Mutations in a minibinder against an AtuA-like ferredoxin-fold protein

An exposed tyrosine marks the binding site on the target, an AtuA-like ferredoxin-fold domain-containing protein. It projects from a sheet that also presents aliphatic side chains, an arginine and a lysine, with two adjacent leucines nearby. The binder has 70 residues and lays two helices across this surface. All structures and binding effects described here are computed, not measured.

Target sequence: MKKIQLKKIAHARSGDKGDSSNVGLIAYKQEYYPILCAQVTPEAVRRHFSKIANGPVDRYEVPNLLALNFIIHDSLGGGGTESLKTDAQGKTHGMGLLEMEIEVPDDLIVA

Starting binder sequence: HSLEERIKEVIERLAARGKEFMEFVKKPEESGEDEEIPEELLDKLFGILDKIADAILELEREDREEEENQ

Predicted complex (target, then binder):
């Protein structure tokens, strides 16, 4: 097993949903999707965002799109002004998620 | 039907709109080079995920209201 950042195998974008937020994660290739499912668990996402995620993290699989869709409830203890930022040079939850380190097989080809 | 079943159904319905993505990913002749998803397609796919999130949150809200009215 080797460690890589999630950005090596997936795209991510986030959206503001009021008191909640969502983070979509789309694998670059079909062979990467099982790795996302195994490694990017609700618990891993909650741990990664532990400073801002005070509510549950739910994960929804969308295999037809090679995607996971996360809903992060109560993202700053009742929707603080910093729960989500647009890409006007602010870091979004999607950009932060891509920094997560995951373990992949040593023989996995990544671009 | 249960909340979980309703969520599955809305995901399947909205995900069907991204069917062309699967056709793109399954091109076999170009396996020696990384396949890049066209940005226009990627925008559409994340738009579908955004709508799925909206629908799930709405279903969850409706389900809570049904429980409160019992």
């Amino acid at each position: 097993m080797k460690k890589i950042q999630l950005k090596k195998i997936a795209h991510a974008r986030s959206g503001d949903k009021g008191d909640s937020s969502n983070v979509g994660l789309i694998a670059y290739k079909q062979e990467y999707y099982p790795i996302l499912c195994a490694q990017v668990t609700p618990e891993a996402v909650r741990r990664h965002f532990s400073k801002i995620a005070n509510g549950p993290v739910d994960r929804y699989e969308v295999p037809n799109l090679l995607a996971l869709n996360f809903i992060i409830h109560d993202s700053l203890g009742g929707g603080g002004t910093e729960s989500l930022k647009t890409d006007a040079q602010g870091k979004t939850h999607g950009m932060g998620l891509l920094e997560m380190e995951i373990e992949v097989p040593d023989d996995l080809i990544v671009a | 039907h249960s909340l979980e079943e309703r969520i599955k159904e809305v995901i399947e319905r909205l995900a069907a709109r991204g069917k062309e993505f699967m056709e793109f990913v399954k091109k076999p002749e170009e396996s020696g080079e990384d396949e890049e998803i066209p940005e226009e397609l990627l925008d559409k796919l994340f738009g579908i995920l955004d709508k799925i999130a909206d629908a799930i949150l709405e279903l969850e809200r409706e389900d809570r209201e049904e429980e409160e009215n019992q």

Each step mutates the reference, meaning the best binder so far, and is compared with it.

Step 1. M22Q in helix 1 accompanies E40K and D43N in helix 2. M22 rests against target N64, D43 forms a salt bridge with target R13, and E40 has no stable contact. Our model suggests that these mutations enhance recognition of the target, and the variant becomes the reference. Q22 adds a hydrogen bond to the target N64 backbone, N43 hydrogen-bonds to target R13, and K40 stays free. Binder A15 gains a backbone hydrogen bond to target N64, and binder L57 reaches target S20. Better polar pairing may explain the gain, although no mutation is isolated.

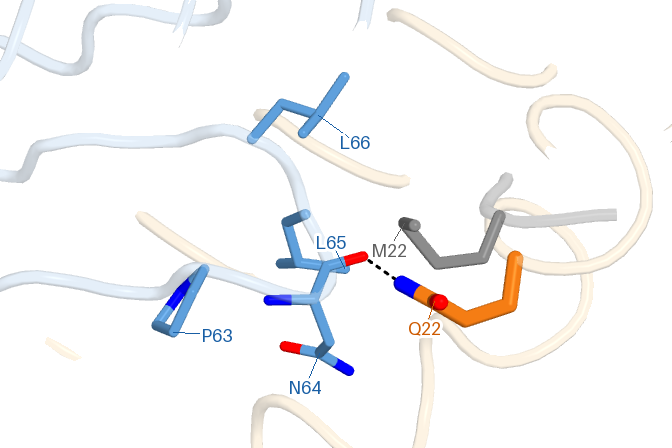
M22Q near target N64 and L65, with the old side chain gray, the new one orange and target residues blue. Only one of the repeated predictions is pictured each time, with dashes for its possible hydrogen bonds; the text counts only contacts that most of the models share.

Step 2. E30A, L45M and G47D are combined. Of the original residues, only L45 in helix 2 touches the target, at I26. Should the binder carry these mutations, its affinity is expected to hold steady, so they are not kept. M45 shifts to target L65, and D47 pairs with target R13 as binder N43 loses that partner. The contacts appear to be exchanged without net benefit.

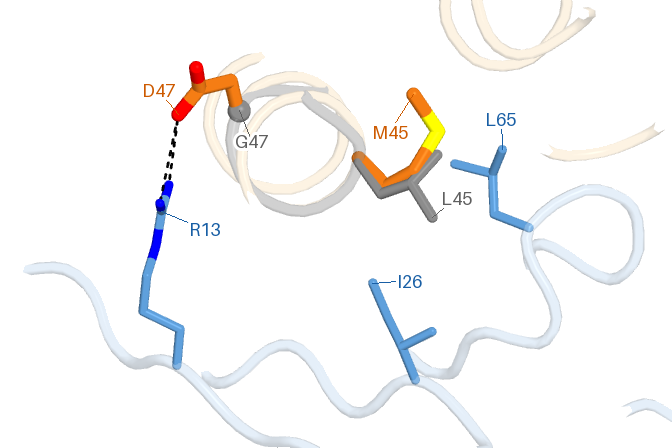
L45M and G47D with target R13, I26 and L65.

Step 3. L45M and G47D are now joined by R13E in the binder's helix 1. Binder R13 and G47 lack stable contacts, while L45 meets target I26. The variant is predicted to be strongly affinity-lowering. D47 again pairs with the target's R13, but binder I7 and I11 leave target Y60, and binder A15 loses its hydrogen bond. Comparison with step 2 suggests that the charge reversal unsettles helix 1 indirectly.

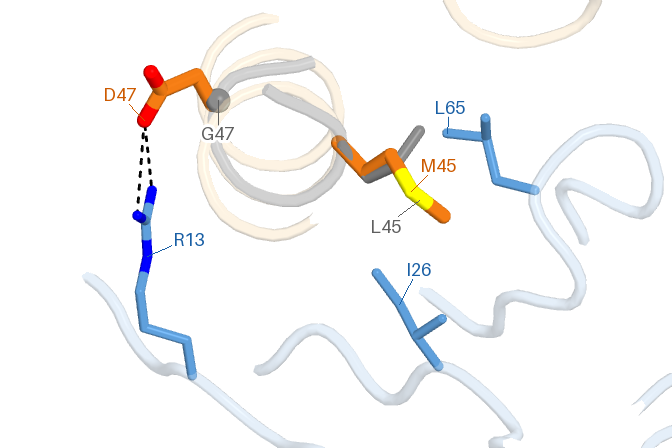
L45M and G47D beside target R13, I26 and L65.

Step 4. The mutations are I7L, G18I and E39A. In helix 1, I7 contacts target Y60 and G18 grazes target L65; E39 has no partner. The variant's modelled binding falls far below that of the reference. I18 meets target N64 and L65, but binder positions 7 and 11 lose target Y60, and the bond from binder A15 disappears. Bulk at position 18 may lever the helix away, though I7L could also contribute.

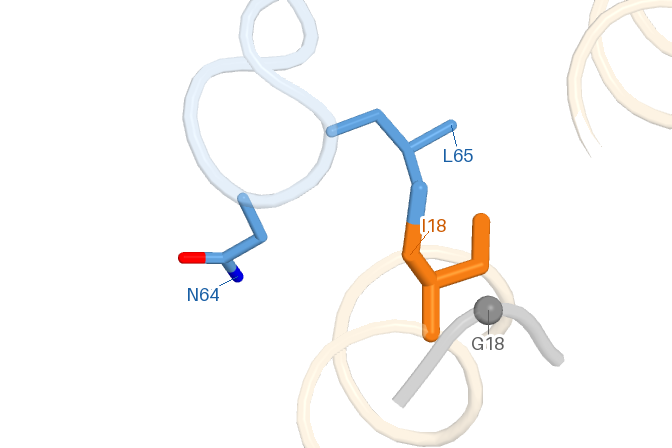
G18I with target N64 and L65.

Step 5. F21H, I37V and L49F are made together. F21 covers target L65 and L66, loop residue I37 only skims the surface, and L49 sits centrally on target G24, I26, V62, A67 and N69. With these mutations, the binder is predicted to bind much more loosely. H21 hydrogen-bonds to the target L65 backbone but leaves L66, F49 moves from target G24 toward L65, and binder I48 and I52 lose their contacts. The hydrophobic center probably fits less well.

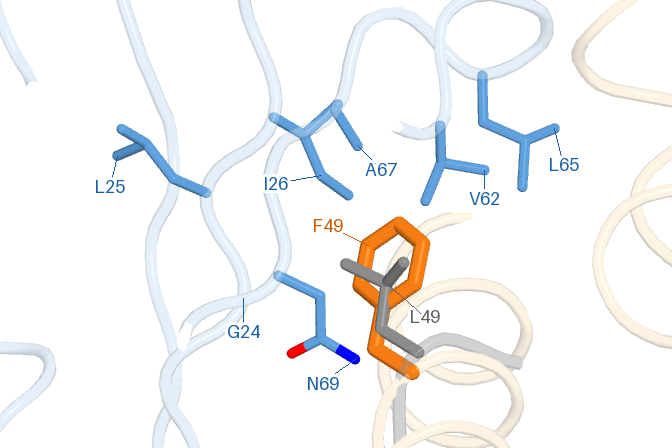
L49F with target G24, I26, V62, L65, A67 and N69.

Step 6. D34W, L49W and I56Y introduce three aromatic side chains. Loop residue D34 pairs with target K29, L49 occupies the central patch, and I56 lies on target Y60 and I71. Our model suggests that the set severely hinders recognition. No reliable bound arrangement emerges, so new contacts cannot be assigned. Crowding and removal of the salt bridge are plausible causes.

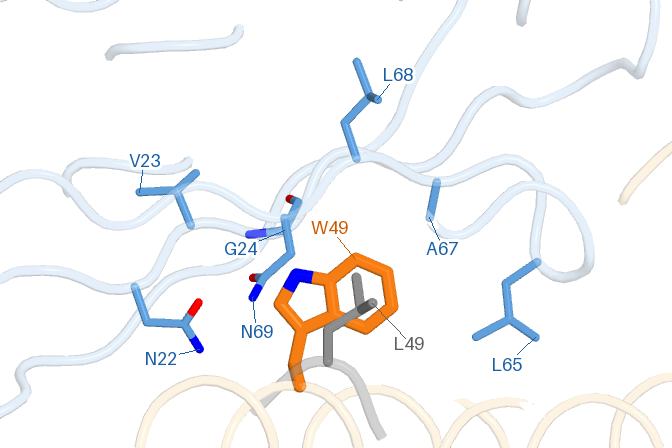
L49W with target N22, G24, L65, A67 and N69.

Step 7. A53M lengthens a helix 2 residue that faces target N22. Should the binder carry it, computed affinity will fall. M53 reaches target Y60, N69 and I71, but binder I11 loses target Y60, binder A15 loses its hydrogen bond, and binder D54 no longer packs against target K17. The longer side chain seems to make its contacts by displacing others.

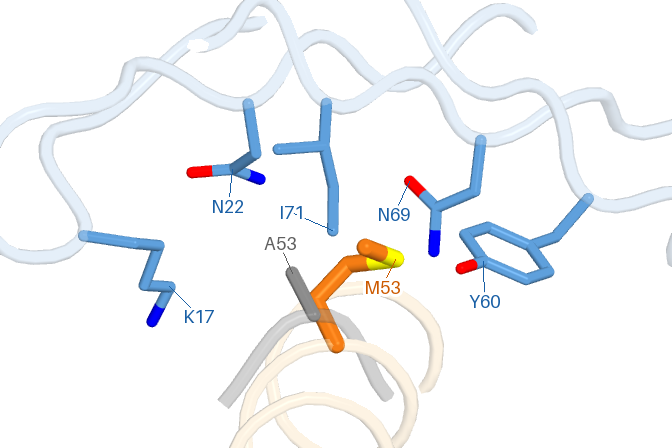
A53M with target N22, Y60, N69 and I71.

Step 8. K40E, D50S and E60I alter helix 2. K40 is free, D50 forms a salt bridge with target K17, and E60 lies near the like-charged target D58. The variant is predicted to be affinity-preserving and is not adopted. S50 holds target K17 through hydrogen bonds, while I60 only brushes target Y60 and H73. Relief of repulsion may offset the lost ion pair.

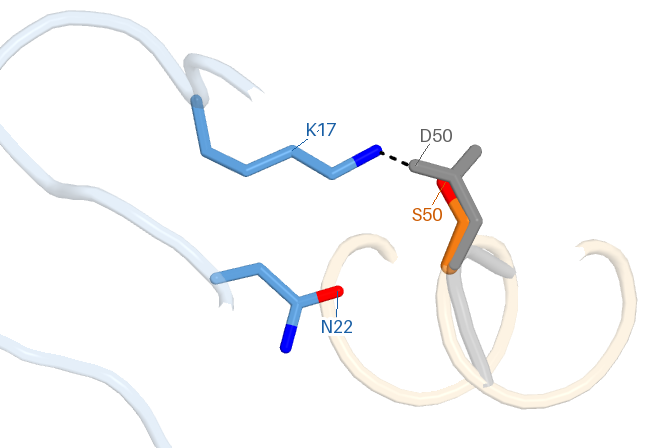
D50S with target K17 and N22.

Step 9. A15F replaces the helix 1 alanine that makes a backbone hydrogen bond with target N64. The variant's predicted binding underperforms the reference by a wide margin. F15 lies against target V62 and N64, but the hydrogen bond is gone. The ring probably prevents the close approach that alanine allows.

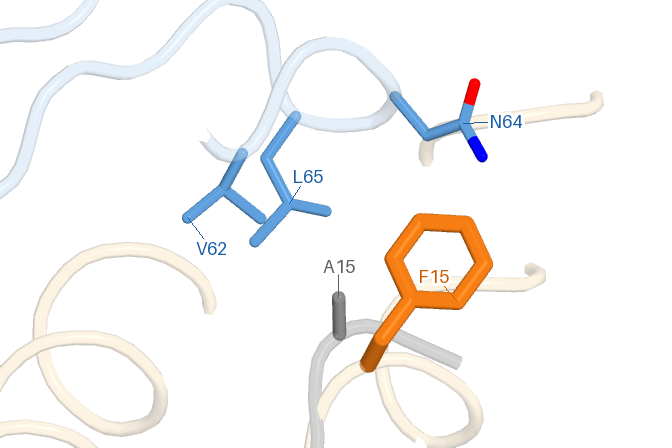
A15F with target V62, N64 and L65.

Step 10. P28T changes a residue late in helix 1 that has no persistent target contact. This binder is predicted to bind more tightly and becomes the reference. T28 also stays clear of the target, so contacts do not explain the gain. Replacing proline restores a backbone amide hydrogen and may steady the helix.

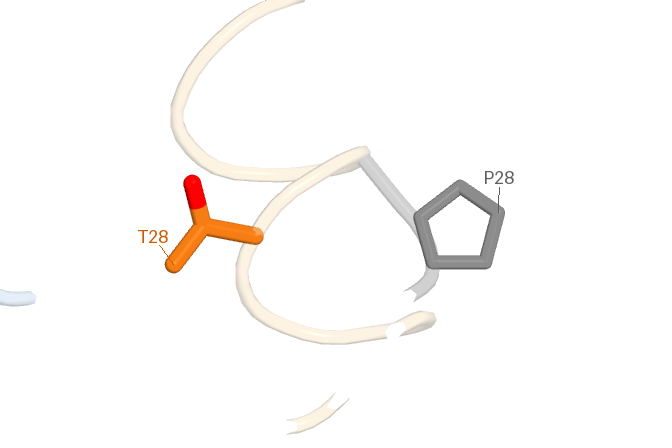
P28T, with the old binder laid onto the new pose.

Step 11. D50E, I56A and L57V modify helix 2. D50 pairs with target K17, I56 covers target Y60 and I71, and L57 touches target K17, S20 and I71. Our model suggests that the combination hinders recognition. E50 keeps the salt bridge, but A56 retains only target Y60 and V57 only target I71. Reduced hydrophobic coverage is the likely cost.

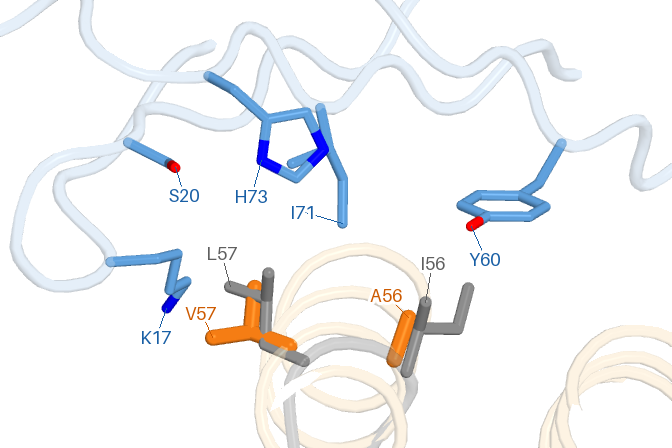
L57V and I56A with target K17, S20, Y60 and I71.

Step 12. D34E, L45F and F46Q are combined. D34 pairs with target K29, L45 meets target I26, and F46 spans target H11, A12, R13, G24 and I26. Should the binder carry all three, its affinity is expected to fall sharply. E34 bonds to the target backbone at Q30 and E31 but approaches the negative charge of the latter. F45 takes target L65 as binder F21 loses it, and Q46 hydrogen-bonds to target H11 and G24. These polar bonds may not repay the loss of a buried ring, although the three effects are not separated.

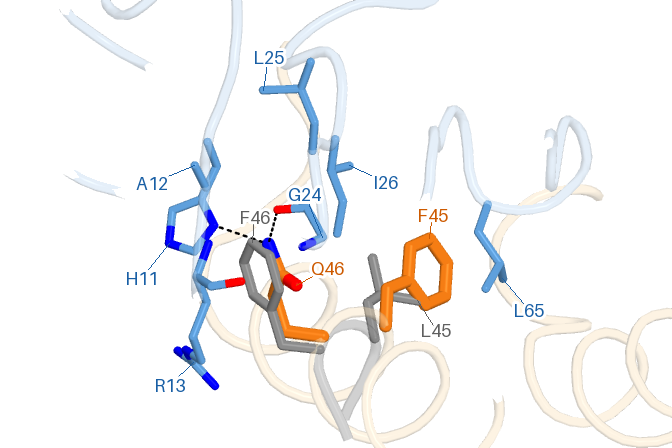
F46Q and L45F with target H11, R13, G24, I26 and L65.

Step 13. L42A shortens a helix 2 residue that rests on target H11. The variant is computed to be strongly affinity-lowering. A42 merely grazes target R13, and binder L57 loses target S20. Since this is the only mutation, leucine's cover of the histidine appears to be an important anchor.

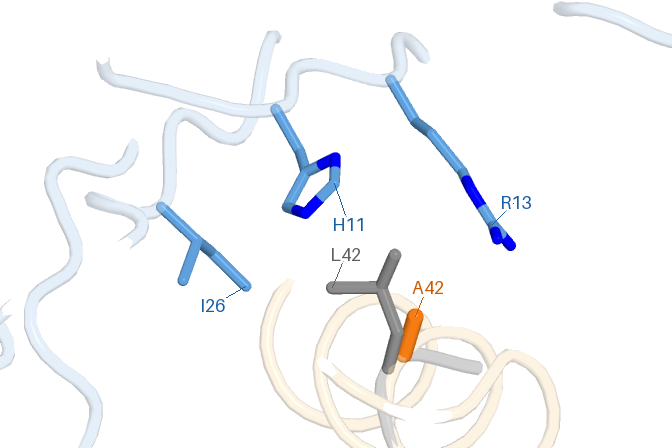
L42A with target H11, R13 and I26.

Step 14. The mutations are L45M, K51A and I52Q. L45 touches target I26, I52 touches target V62, and K51 has no regular partner. The variant's modelled binding parallels that of the reference, which is retained. M45 turns to target L65 and Q52 makes only glancing contact, while binder V25 and I37 reach target L66 and Y28, respectively. Such gains may compensate for looser packing at position 52.

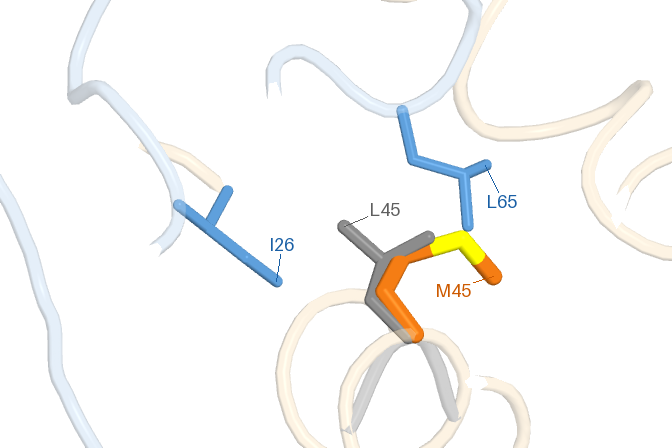
L45M with target I26 and L65.

Step 15. L45M and I52Q recur with E68A. L45 and I52 contact target I26 and V62, whereas E68, near the binder's C-terminus, is free. This binder is predicted to bind much like the reference and is not kept. M45 again meets target L65, and Q52 scarcely reaches target V62 and N69, supporting the inference that both positions have some latitude.

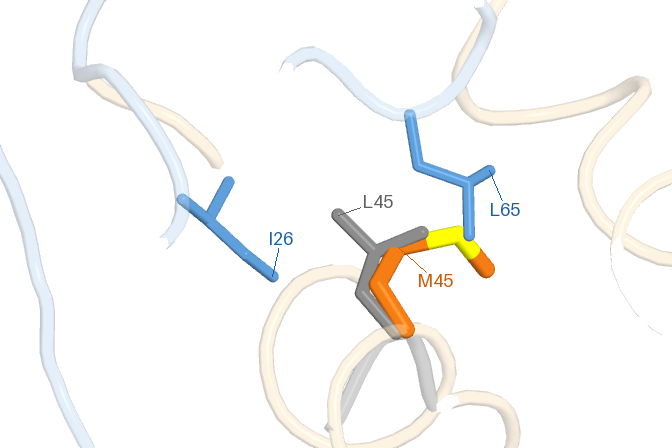
L45M beside target I26 and L65.

Step 16. E30A alone removes a helix 1 charge that has no stable target partner. Our model suggests that it leaves recognition essentially unaffected, and the reference stands. A30 makes no lasting contact either, consistent with a position outside the interface.

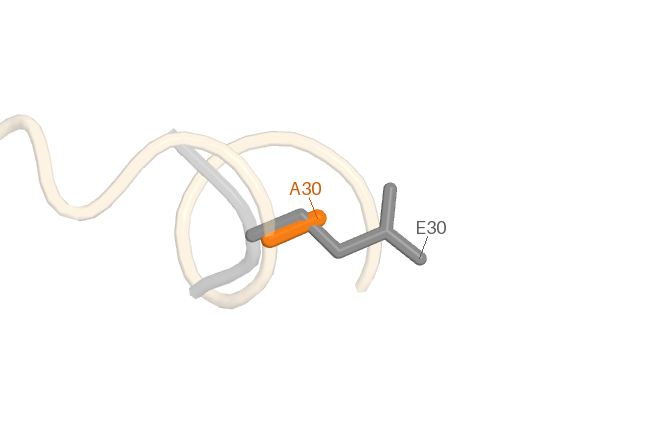
E30A on the binder.

Step 17. L45S, L49W and L57E replace three helix 2 leucines. L45 meets target I26, L49 fills the central patch, and L57 contacts target K17, S20 and I71. Should the binder carry these mutations, predicted affinity will drop steeply. S45 hardly reaches the target, W49 abandons target I26, V62 and A67 for the region around R13 and N22, and E57 keeps only target K17. Binder N43 and D50 lose their polar links. Every variant with an aromatic residue at position 49 fares poorly, which suggests a size limit, though each also carries other mutations.

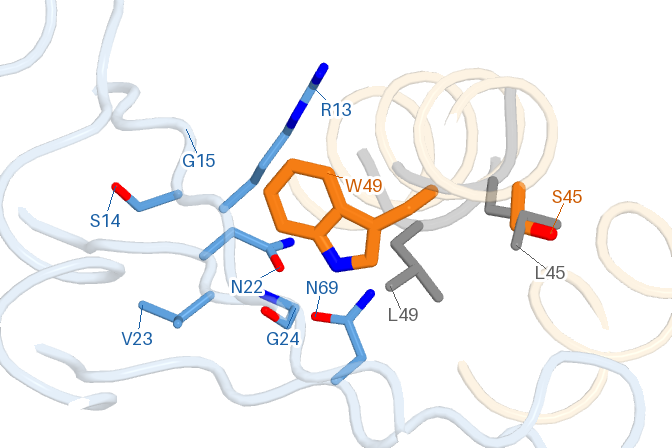
L49W and L45S with target R13, S14, N22, G24 and N69.

Step 18. G47D alone places a carboxylate at a helix 2 position without a stable contact. The variant is predicted to be affinity-preserving and is not adopted. D47 forms a salt bridge with target R13, and binder F46 gains a backbone hydrogen bond to it, but binder N43 loses its own. The arginine apparently just changes partners.

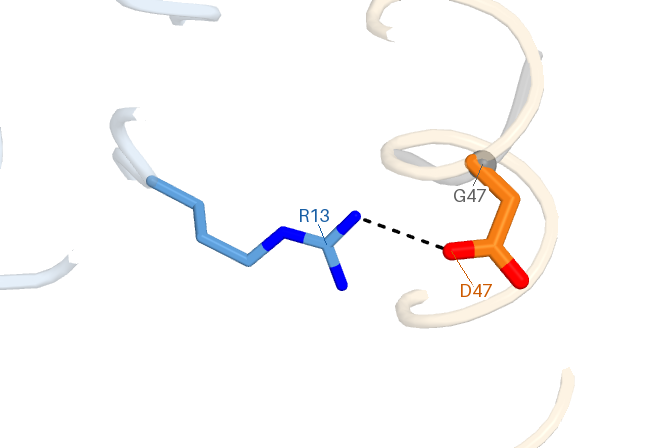
G47D with target R13.

The best design overall is that of step 10, which carries M22Q, P28T, E40K and D43N. Its predicted binding is far better than that of the starting binder, and its interface is modelled with confidence.

Final binder sequence: HSLEERIKEVIERLAARGKEFQEFVKKTEESGEDEEIPEKLLNKLFGILDKIADAILELEREDREEEENQ

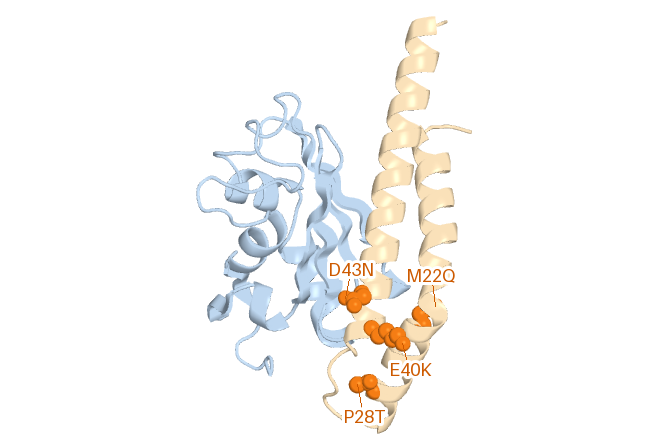
The final complex, with the target pale blue, the binder pale orange and side chains that differ from the start as orange spheres.

The predictions favor a hydrophobic face on helix 2, with L42 on target H11, F46 between target H11 and I26, L49 on the central patch, and I56 and L57 over target I71. Of these, only L42 is tested alone. On helix 1, they favor I7 and I11 against target Y60, and F21 over target L65 and L66. Polar partners line the rim: binder D34 for target K29, binder D50 and D54 for target K17, and amides at binder positions 22 and 43 for target N64 and R13. Threonine is preferred to proline at binder position 28, while M45, D47, S50 and Q52 are tolerated in the variants tried.

The predictions disfavor bulk at binder positions 15 and 53 and shortening of L42. Less certainly, they also disfavor bulk at position 18, aromatic rings at 49, a polar residue at 46 and charge reversal at 13. New contacts are not expected to help when they displace those that seat the two helices.